Nanobody design against a FeoA-like protein

The target was the ferrous iron transporter FeoA-like domain-containing protein from Lacticaseibacillus, possibly a single domain of it.

Target sequence: MSAMQALIDVRESGAYLLMSVGGSGALRRHLAEMGLVVGKKVTVVQPASKLSGMVIFFQGQRLAISDEIASLLVVRPFAMDADTPAIALADLPLRQAGLIRTIKGDPSLRHRLMDMGLTKGTLVKIHQIAPLGDPIELAVRGYKLSIRKQDAAHVLVTEVTSDGDT

Starting nanobody, numbered sequentially along the chain: QVQLVESGGGLVQPGGSLRLSCVASGFDSNVLRWNWFRQAPGKEREFVAGVNVFSGSTYYADSVKGRFTVSRDDAKNTVYLQMNSLKPEDTGVYYCKRDGIFLEGNLWGQGTQVTVSS

Here is the predicted structure of the unmutated complex.
Amino acid sequence: MSAMQALIDVRESGAYLLMSVGGSGALRRHLAEMGLVVGKKVTVVQPASKLSGMVIFFQGQRLAISDEIASLLVVRPFAMDADTPAIALADLPLRQAGLIRTIKGDPSLRHRLMDMGLTKGTLVKIHQIAPLGDPIELAVRGYKLSIRKQDAAHVLVTEVTSDGDT
Amino acid sequence: QVQLVESGGGLVQPGGSLRLSCVASGFDSNVLRWNWFRQAPGKEREFVAGVNVFSGSTYYADSVKGRFTVSRDDAKNTVYLQMNSLKPEDTGVYYCKRDGIFLEGNLWGQGTQVTVSS
Repeated sequence: MSAMQALIDVRESGAYLLMSVGGSGALRRHLAEMGLVVGKKVTVVQPASKLSGMVIFFQGQRLAISDEIASLLVVRPFAMDADTPAIALADLPLRQAGLIRTIKGDPSLRHRLMDMGLTKGTLVKIHQIAPLGDPIELAVRGYKLSIRKQDAAHVLVTEVTSDGDT
Repeated sequence: QVQLVESGGGLVQPGGSLRLSCVASGFDSNVLRWNWFRQAPGKEREFVAGVNVFSGSTYYADSVKGRFTVSRDDAKNTVYLQMNSLKPEDTGVYYCKRDGIFLEGNLWGQGTQVTVSS
């Protein structure tokens, strides 16, 4: 059922999605400054072994990440299974984040939403919801984006939990 | 390029004290933990003490608990080892070792000699 695991335990090379970052608040802030934040794609080049640490591609660099840090990063495979729970973006609560799984609707709608930056694997967060529930303002890729509730209903997301959000 | 330089070693009588310093030259954000190791003649290098940069947690080998204290001054990129109540078995070369968030940041210093002898 759960595809989530600590990065140190990943046994297969490939693309993974960072789902949570553990450790002290100071460590989490430092890792975020380096670009290790929830929603970031991390490519495992070489799983950890007794002879070597885990090697990842991260922001265009091949880096060997320490076992301690890799044990604090919870990931799952970038490609999502059909069995993974998903909800409509329109139903995601205020201040919650989700990772886009798929976009429903006709090709014109899908193209427009993708052109706005709403693509599979993108992290979105509900920033504000207007008083009548429409429009919804999202935080996406470091900028804010307003979307109609009816359009957000076609965007399926998987909710994301971060240990450091509290 | 970051380098680690230890200092403060020397000859001291049993029961005496020494304070070791390890200074990191150059800028570096890839630090996770500072460690002290030591190596007596004919023996393997062994862990002595360490401090996690982010949590502040300190760790000590059983043989030095209560006698040694690790501390750091982040503004000076310096870690210290205060060694009190020194014993002849504390004799050895003391190394500063830094563990990085990425393994490319792991570094060893050159070492400083500590001799505890009458």

All structures and binding effects described here were computed, and none was measured.

1. With glycine in place of the nanobody's Leu103, in CDR3, the modelled interaction got weaker. Leucine had rested against the target's Ala64 and Ser66 while its backbone hydrogen-bonded to that of Ala64, a strand residue. The candidate could not be placed reliably, perhaps because glycine removed the side chain and loosened the backbone. The parent stayed.

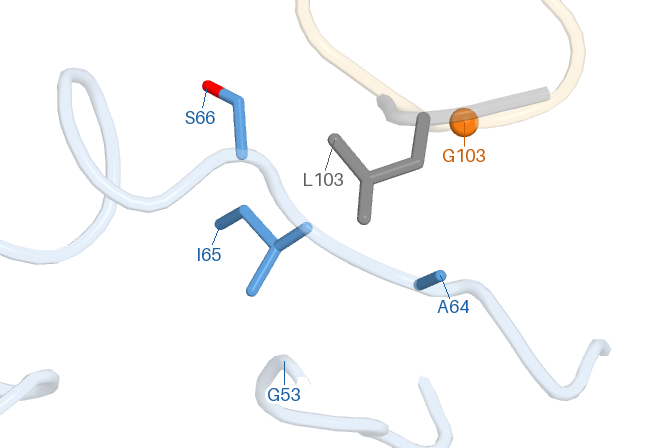
Glycine in place of Leu103 near the target's Ala64 and Ser66, with the old side chain gray, the new residue orange and target residues blue. Dashes in these pictures mark polar contacts in a single prediction; the text follows the consensus of the predictions, so the two can differ.

2. Proline in place of Gly100 and tryptophan in place of Ile101, both in CDR3, gave a candidate predicted to bind much more weakly. Gly100 had only grazed the target's Ser66, but Ile101 had nestled among the target's hydrophobic Leu31, Met34 and Ile69 and made backbone hydrogen bonds to Ser66. No dependable binding arrangement emerged. Proline's rigidity or tryptophan's bulk could have been responsible, and both were dropped.

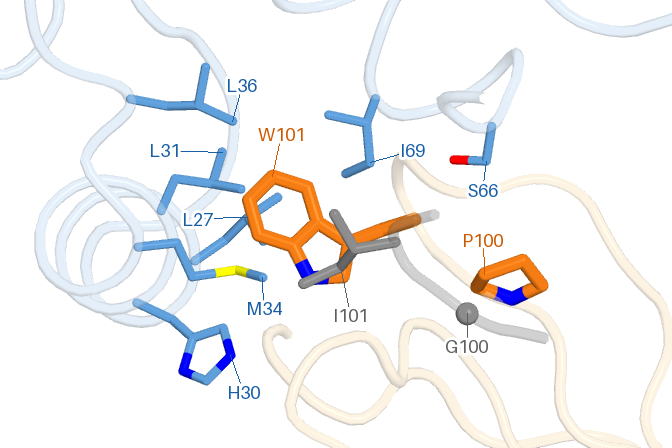
Proline in place of Gly100 and tryptophan in place of Ile101, laid onto the parent's pose near the target's Leu31, Met34, Ser66 and Ile69.

3. Arginine in place of Phe102 and tyrosine in place of Glu104, also in CDR3, made the modelled interaction far weaker. Phe102 had lain against the target's Met34, Leu63, Ala64 and Ile65, while Glu104 had touched Leu63 and hydrogen-bonded to the Ala64 backbone. The candidate's position was uncertain. A charge on that nonpolar patch was a plausible cause, as was losing the glutamate, and neither replacement was kept.

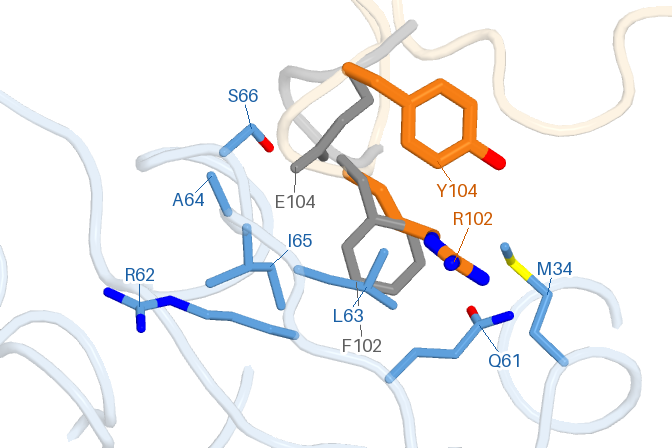
Arginine in place of Phe102 and tyrosine in place of Glu104, laid onto the parent's pose near the target's Met34, Leu63, Ala64 and Ile65.

4. A candidate with tyrosine in place of Ser29, in CDR1, and leucine in place of Ile101 was predicted to bind far more weakly. Ser29 had formed a backbone hydrogen bond to His30 on a target helix. Leucine preserved the size and hydrophobicity of Ile101 but moved its branch point, possibly spoiling the fit. Without a trustworthy pose or separate replacements, the cause stayed open. The parent was retained.

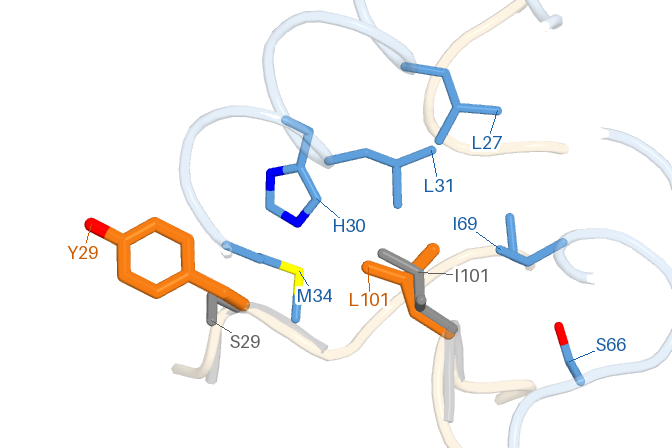
Tyrosine in place of Ser29 and leucine in place of Ile101, with the target's His30, Leu31, Met34 and Ile69.

5. Leucine in place of Ile101 was combined with glycine in place of Leu103, and the modelled interaction became much weaker. Both original residues had paired with the target's backbone, at Ser66 and Ala64 respectively, and the candidate again had no reliable placement. The loss exceeded that with Gly103 alone, suggesting that Leu101 carried its own cost. Both were discarded.

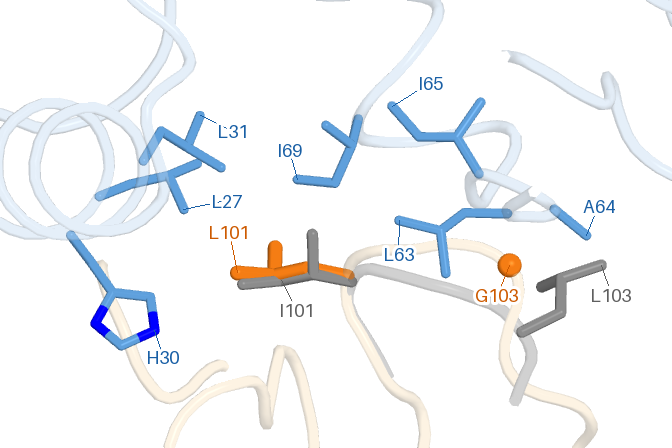
Leucine in place of Ile101 and glycine in place of Leu103, laid onto the parent's pose near the target's Leu31, Ala64 and Ile69.

6. With lysine in place of Arg33, in CDR1, the nanobody was predicted to bind more tightly. Arginine had formed a salt bridge with the target's Glu68, and lysine formed one too. The smaller charged group may have fitted better, but the contacts did not explain the gain. This candidate became the parent.

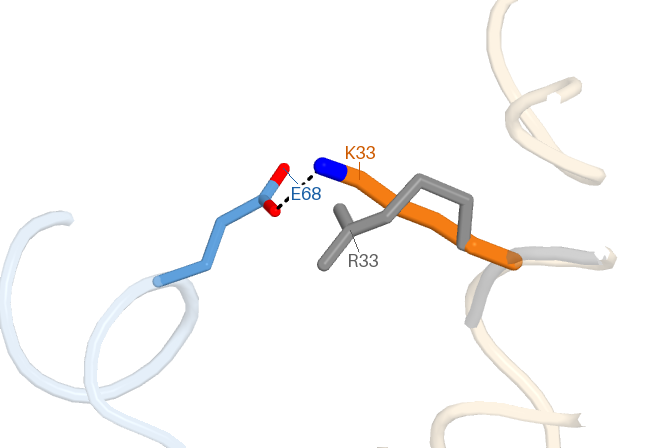
Lysine in place of Arg33 beside the target's Glu68.

7. Histidine in place of Asn52, in CDR2, together with lysine in place of Leu103 made the modelled interaction stronger. Asparagine had scarcely reached the target's Glu68, whereas histidine hydrogen-bonded to it. Lys103 kept the backbone pairing with the target's Ala64 and lay against Ala64 and Ser66, its long aliphatic stem apparently standing in for leucine. The nanobody's Ser29 and Glu104 also gained contact with the target's Met34 and Ala64, respectively. The replacements could not be credited separately, and both were carried forward.

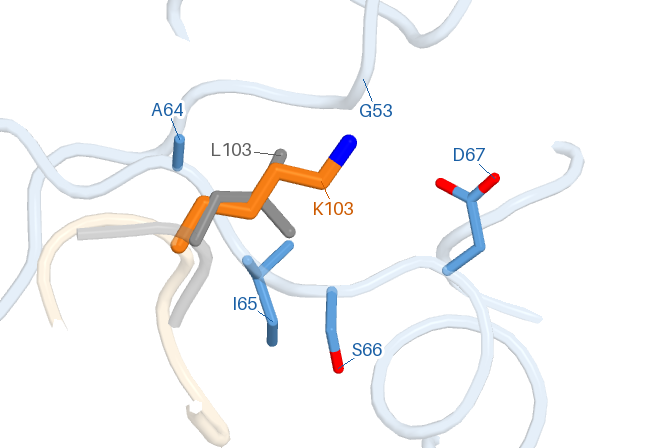
Lysine in place of Leu103, with the target's Ala64, Ser66 and Asp67.

8. Methionine in place of His52 and valine in place of Phe102 left the candidate predicted to bind much more weakly. Methionine could not supply histidine's hydrogen bond to the target's Glu68, and valine was probably too short to cover the target's Met34, Leu63 and Ile65 as the ring had. No convincing pose was available to check either idea. The parent stood.

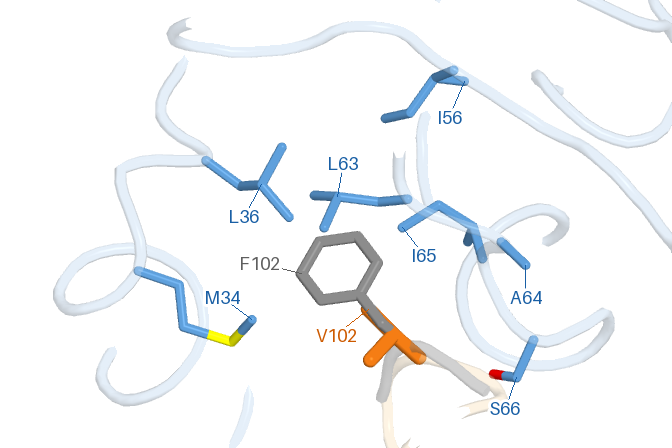
Valine in place of Phe102, with the target's Met34, Leu63 and Ile65.

9. The modelled interaction got far weaker with isoleucine alone in place of Phe102. Isoleucine merely brushed the target's Leu63 through Ser66 and no longer met Met34. The nanobody's Ile101 lost the target's Leu31, Glu104 lost Leu63 and Ser29 lost Met34. New contacts, including a backbone hydrogen bond from the nanobody's Gly100 to the target's Ser66, did not compensate. Hydrophobicity apparently was not enough without the ring's reach, so Phe102 remained.

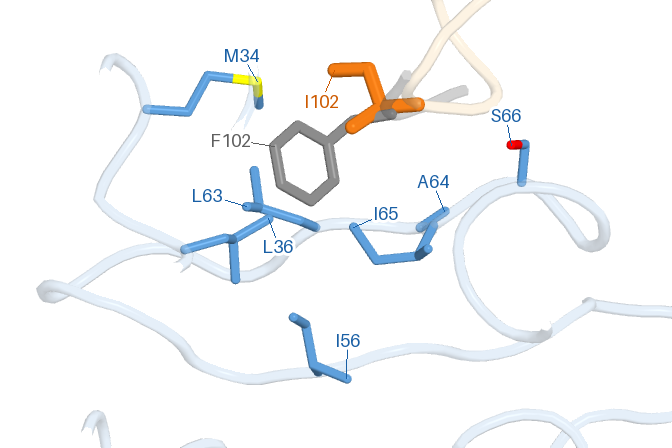
Isoleucine in place of Phe102, with the target's Met34, Leu63 and Ile65.

10. For tyrosine in place of Phe54, in CDR2, with valine in place of Phe102, the prediction was much weaker binding. Tyrosine preserved phenylalanine's contacts with the target's helical Ala26, Leu27 and His30 and added a hydrogen bond to His30. Valine only skimmed the target, and the same neighbouring contacts vanished as with Ile102. That resemblance implicated valine, though tyrosine's own effect was unknown. Neither was adopted.

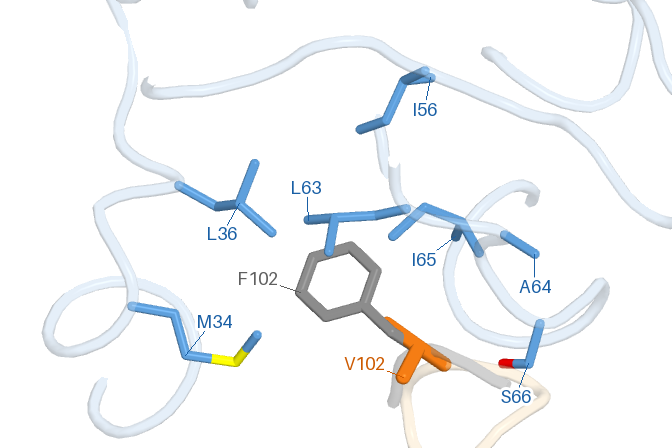
Valine in place of Phe102, with the target's Met34 and Leu63 through Ser66.

11. Aspartate in place of Ser29 left the modelled interaction essentially unchanged. The backbone hydrogen bond to the target's His30 survived, while the contact with Met34 disappeared. That contact seemed to matter little, and the added charge brought no evident benefit. The parent kept serine.

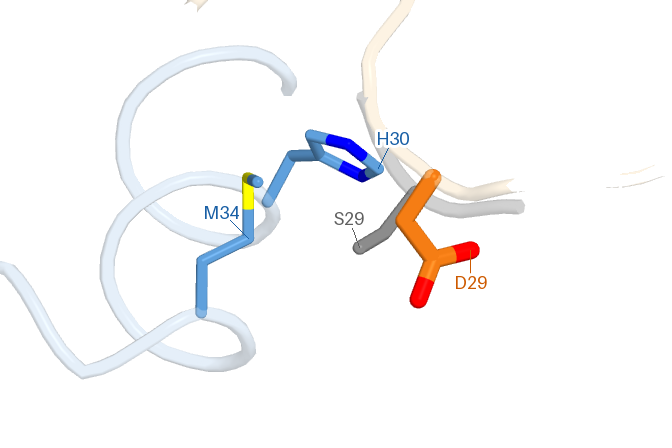
Aspartate in place of Ser29 beside the target's His30 and Met34.

12. With tyrosine alone in place of Ser29, the candidate was predicted to bind about as tightly as the parent. It held the same backbone hydrogen bond and spread its ring over the target's His30, Glu33 and Met34. The extra contact earned nothing apparent, and serine stayed. This tolerance also pointed to Leu101 as the likelier problem in candidate 4, although the parents differed.

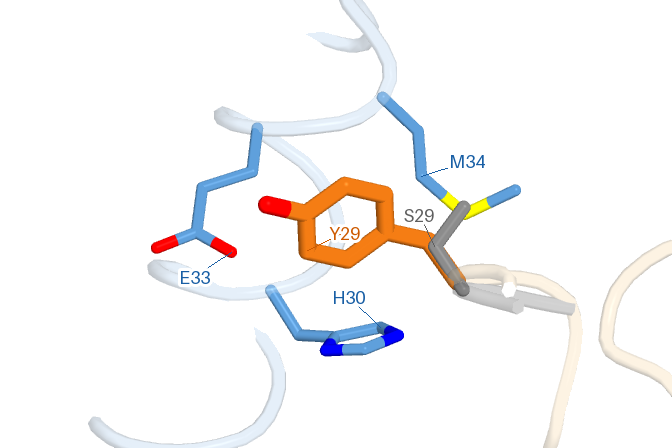
Tyrosine in place of Ser29, with the target's His30, Glu33 and Met34.

13. Isoleucine in place of Phe54 and tryptophan in place of Glu104 produced a far weaker modelled interaction. They removed a flat ring from the target's Ala26, Leu27 and His30, and a carboxylate from the residue hydrogen-bonding to the target's Ala64 backbone. The candidate found no well-defined position, and either loss might have been the cause. The parent was unchanged.

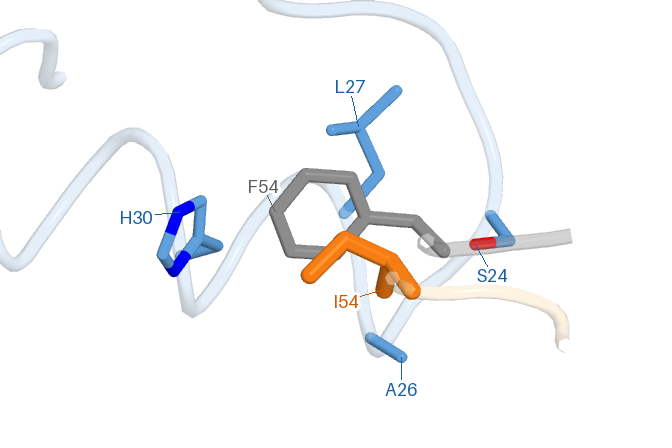
Isoleucine in place of Phe54, with the target's Ala26, Leu27 and His30.

14. The candidate carrying aspartate in place of Ser29 and leucine in place of Phe102 was predicted to bind more weakly. Leucine reached the target's Leu63 and Ile65 but missed Met34. Asp29 touched the target's His30 without the hydrogen bond, and the nanobody's Glu104 lost its bond to the target's Ala64, although Lys103 gained a salt bridge with the target's Asp67. Since Asp29 alone had been neutral, leucine was the probable cause, apparently a closer substitute for the ring than isoleucine but still inadequate. Both were set aside.

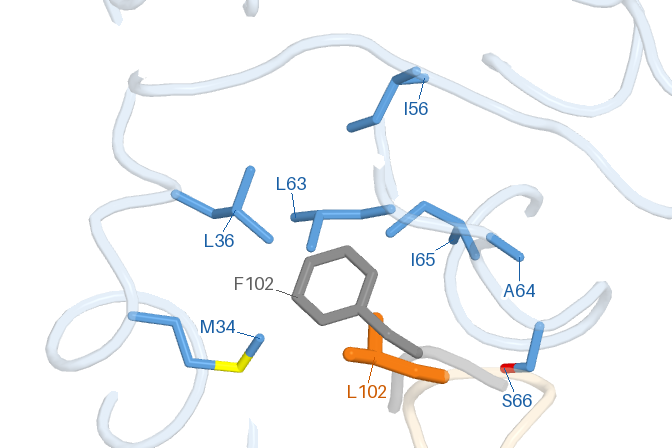
Leucine in place of Phe102, with the target's Met34, Leu63 and Ile65.

15. With valine in place of Phe54 and methionine in place of Lys103, the modelled interaction got much weaker. Valine still touched the target's Ala26, Leu27 and His30, and methionine kept lysine's contacts while adding the target's Ile65. The nanobody's Ser29 and Ile101 both lost the target's Met34, while its Val31 gained a backbone hydrogen bond to His30. Valine may have covered the helix less fully, but these shifts did not clearly explain so large a loss. Neither replacement was retained.

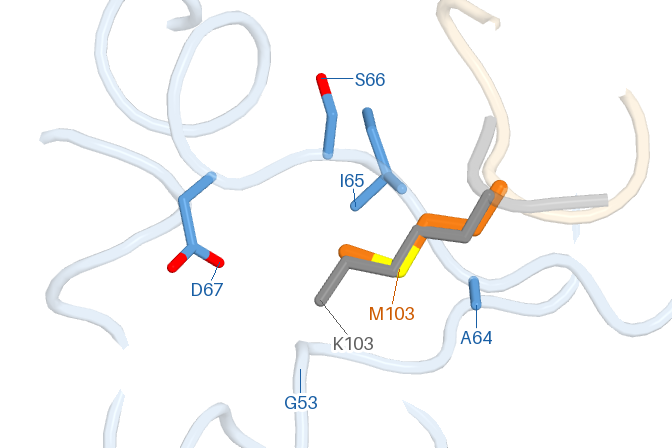
Methionine in place of Lys103, with the target's Ala64, Ile65 and Ser66.

The best design was candidate 7, carrying Lys33, His52 and Lys103. It was predicted to bind far more tightly than the starting nanobody, with moderate confidence in the modelled interface.

Final sequence: QVQLVESGGGLVQPGGSLRLSCVASGFDSNVLKWNWFRQAPGKEREFVAGVHVFSGSTYYADSVKGRFTVSRDDAKNTVYLQMNSLKPEDTGVYYCKRDGIFKEGNLWGQGTQVTVSS

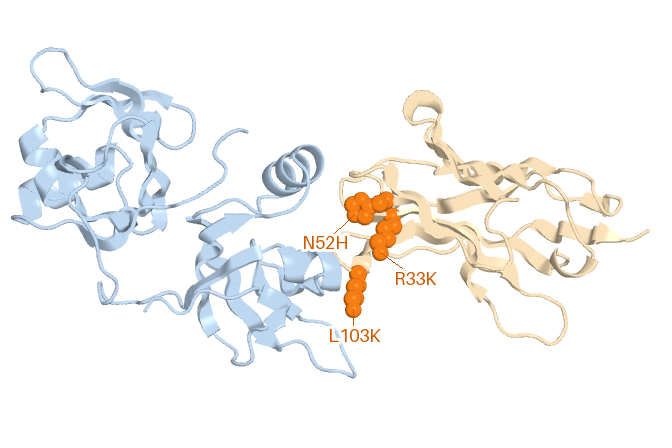
The final complex, with the target pale blue, the nanobody pale orange and side chains that differ from the start as orange spheres.

The predictions favored a CDR3 that paired its backbone with the target's Ala64 and Ser66, set Ile101 among the target's Leu31, Met34 and Ile69, and laid Phe102 across Met34, Leu63 and Ile65. The case for the Phe102 ring was clearest, since every candidate without it fared worse. Nanobody position 103 accepted the long side chains of leucine or lysine, while glycine was disfavored.

Facing the target's Glu68, the predictions preferred lysine to arginine at nanobody position 33 and supported a hydrogen-bonding histidine at 52, beside the hydrophobic contact made by Leu32. They also supported keeping an aromatic ring at 54 against the target's Ala26, Leu27 and His30, and glutamate at 104, although positions 52, 54, 101 and 104 were changed only alongside others. Position 29 tolerated small, acidic and aromatic side chains. The main things to avoid were an aliphatic substitute for Phe102 and, less certainly, a reshaped side chain at 101, even one as similar as leucine.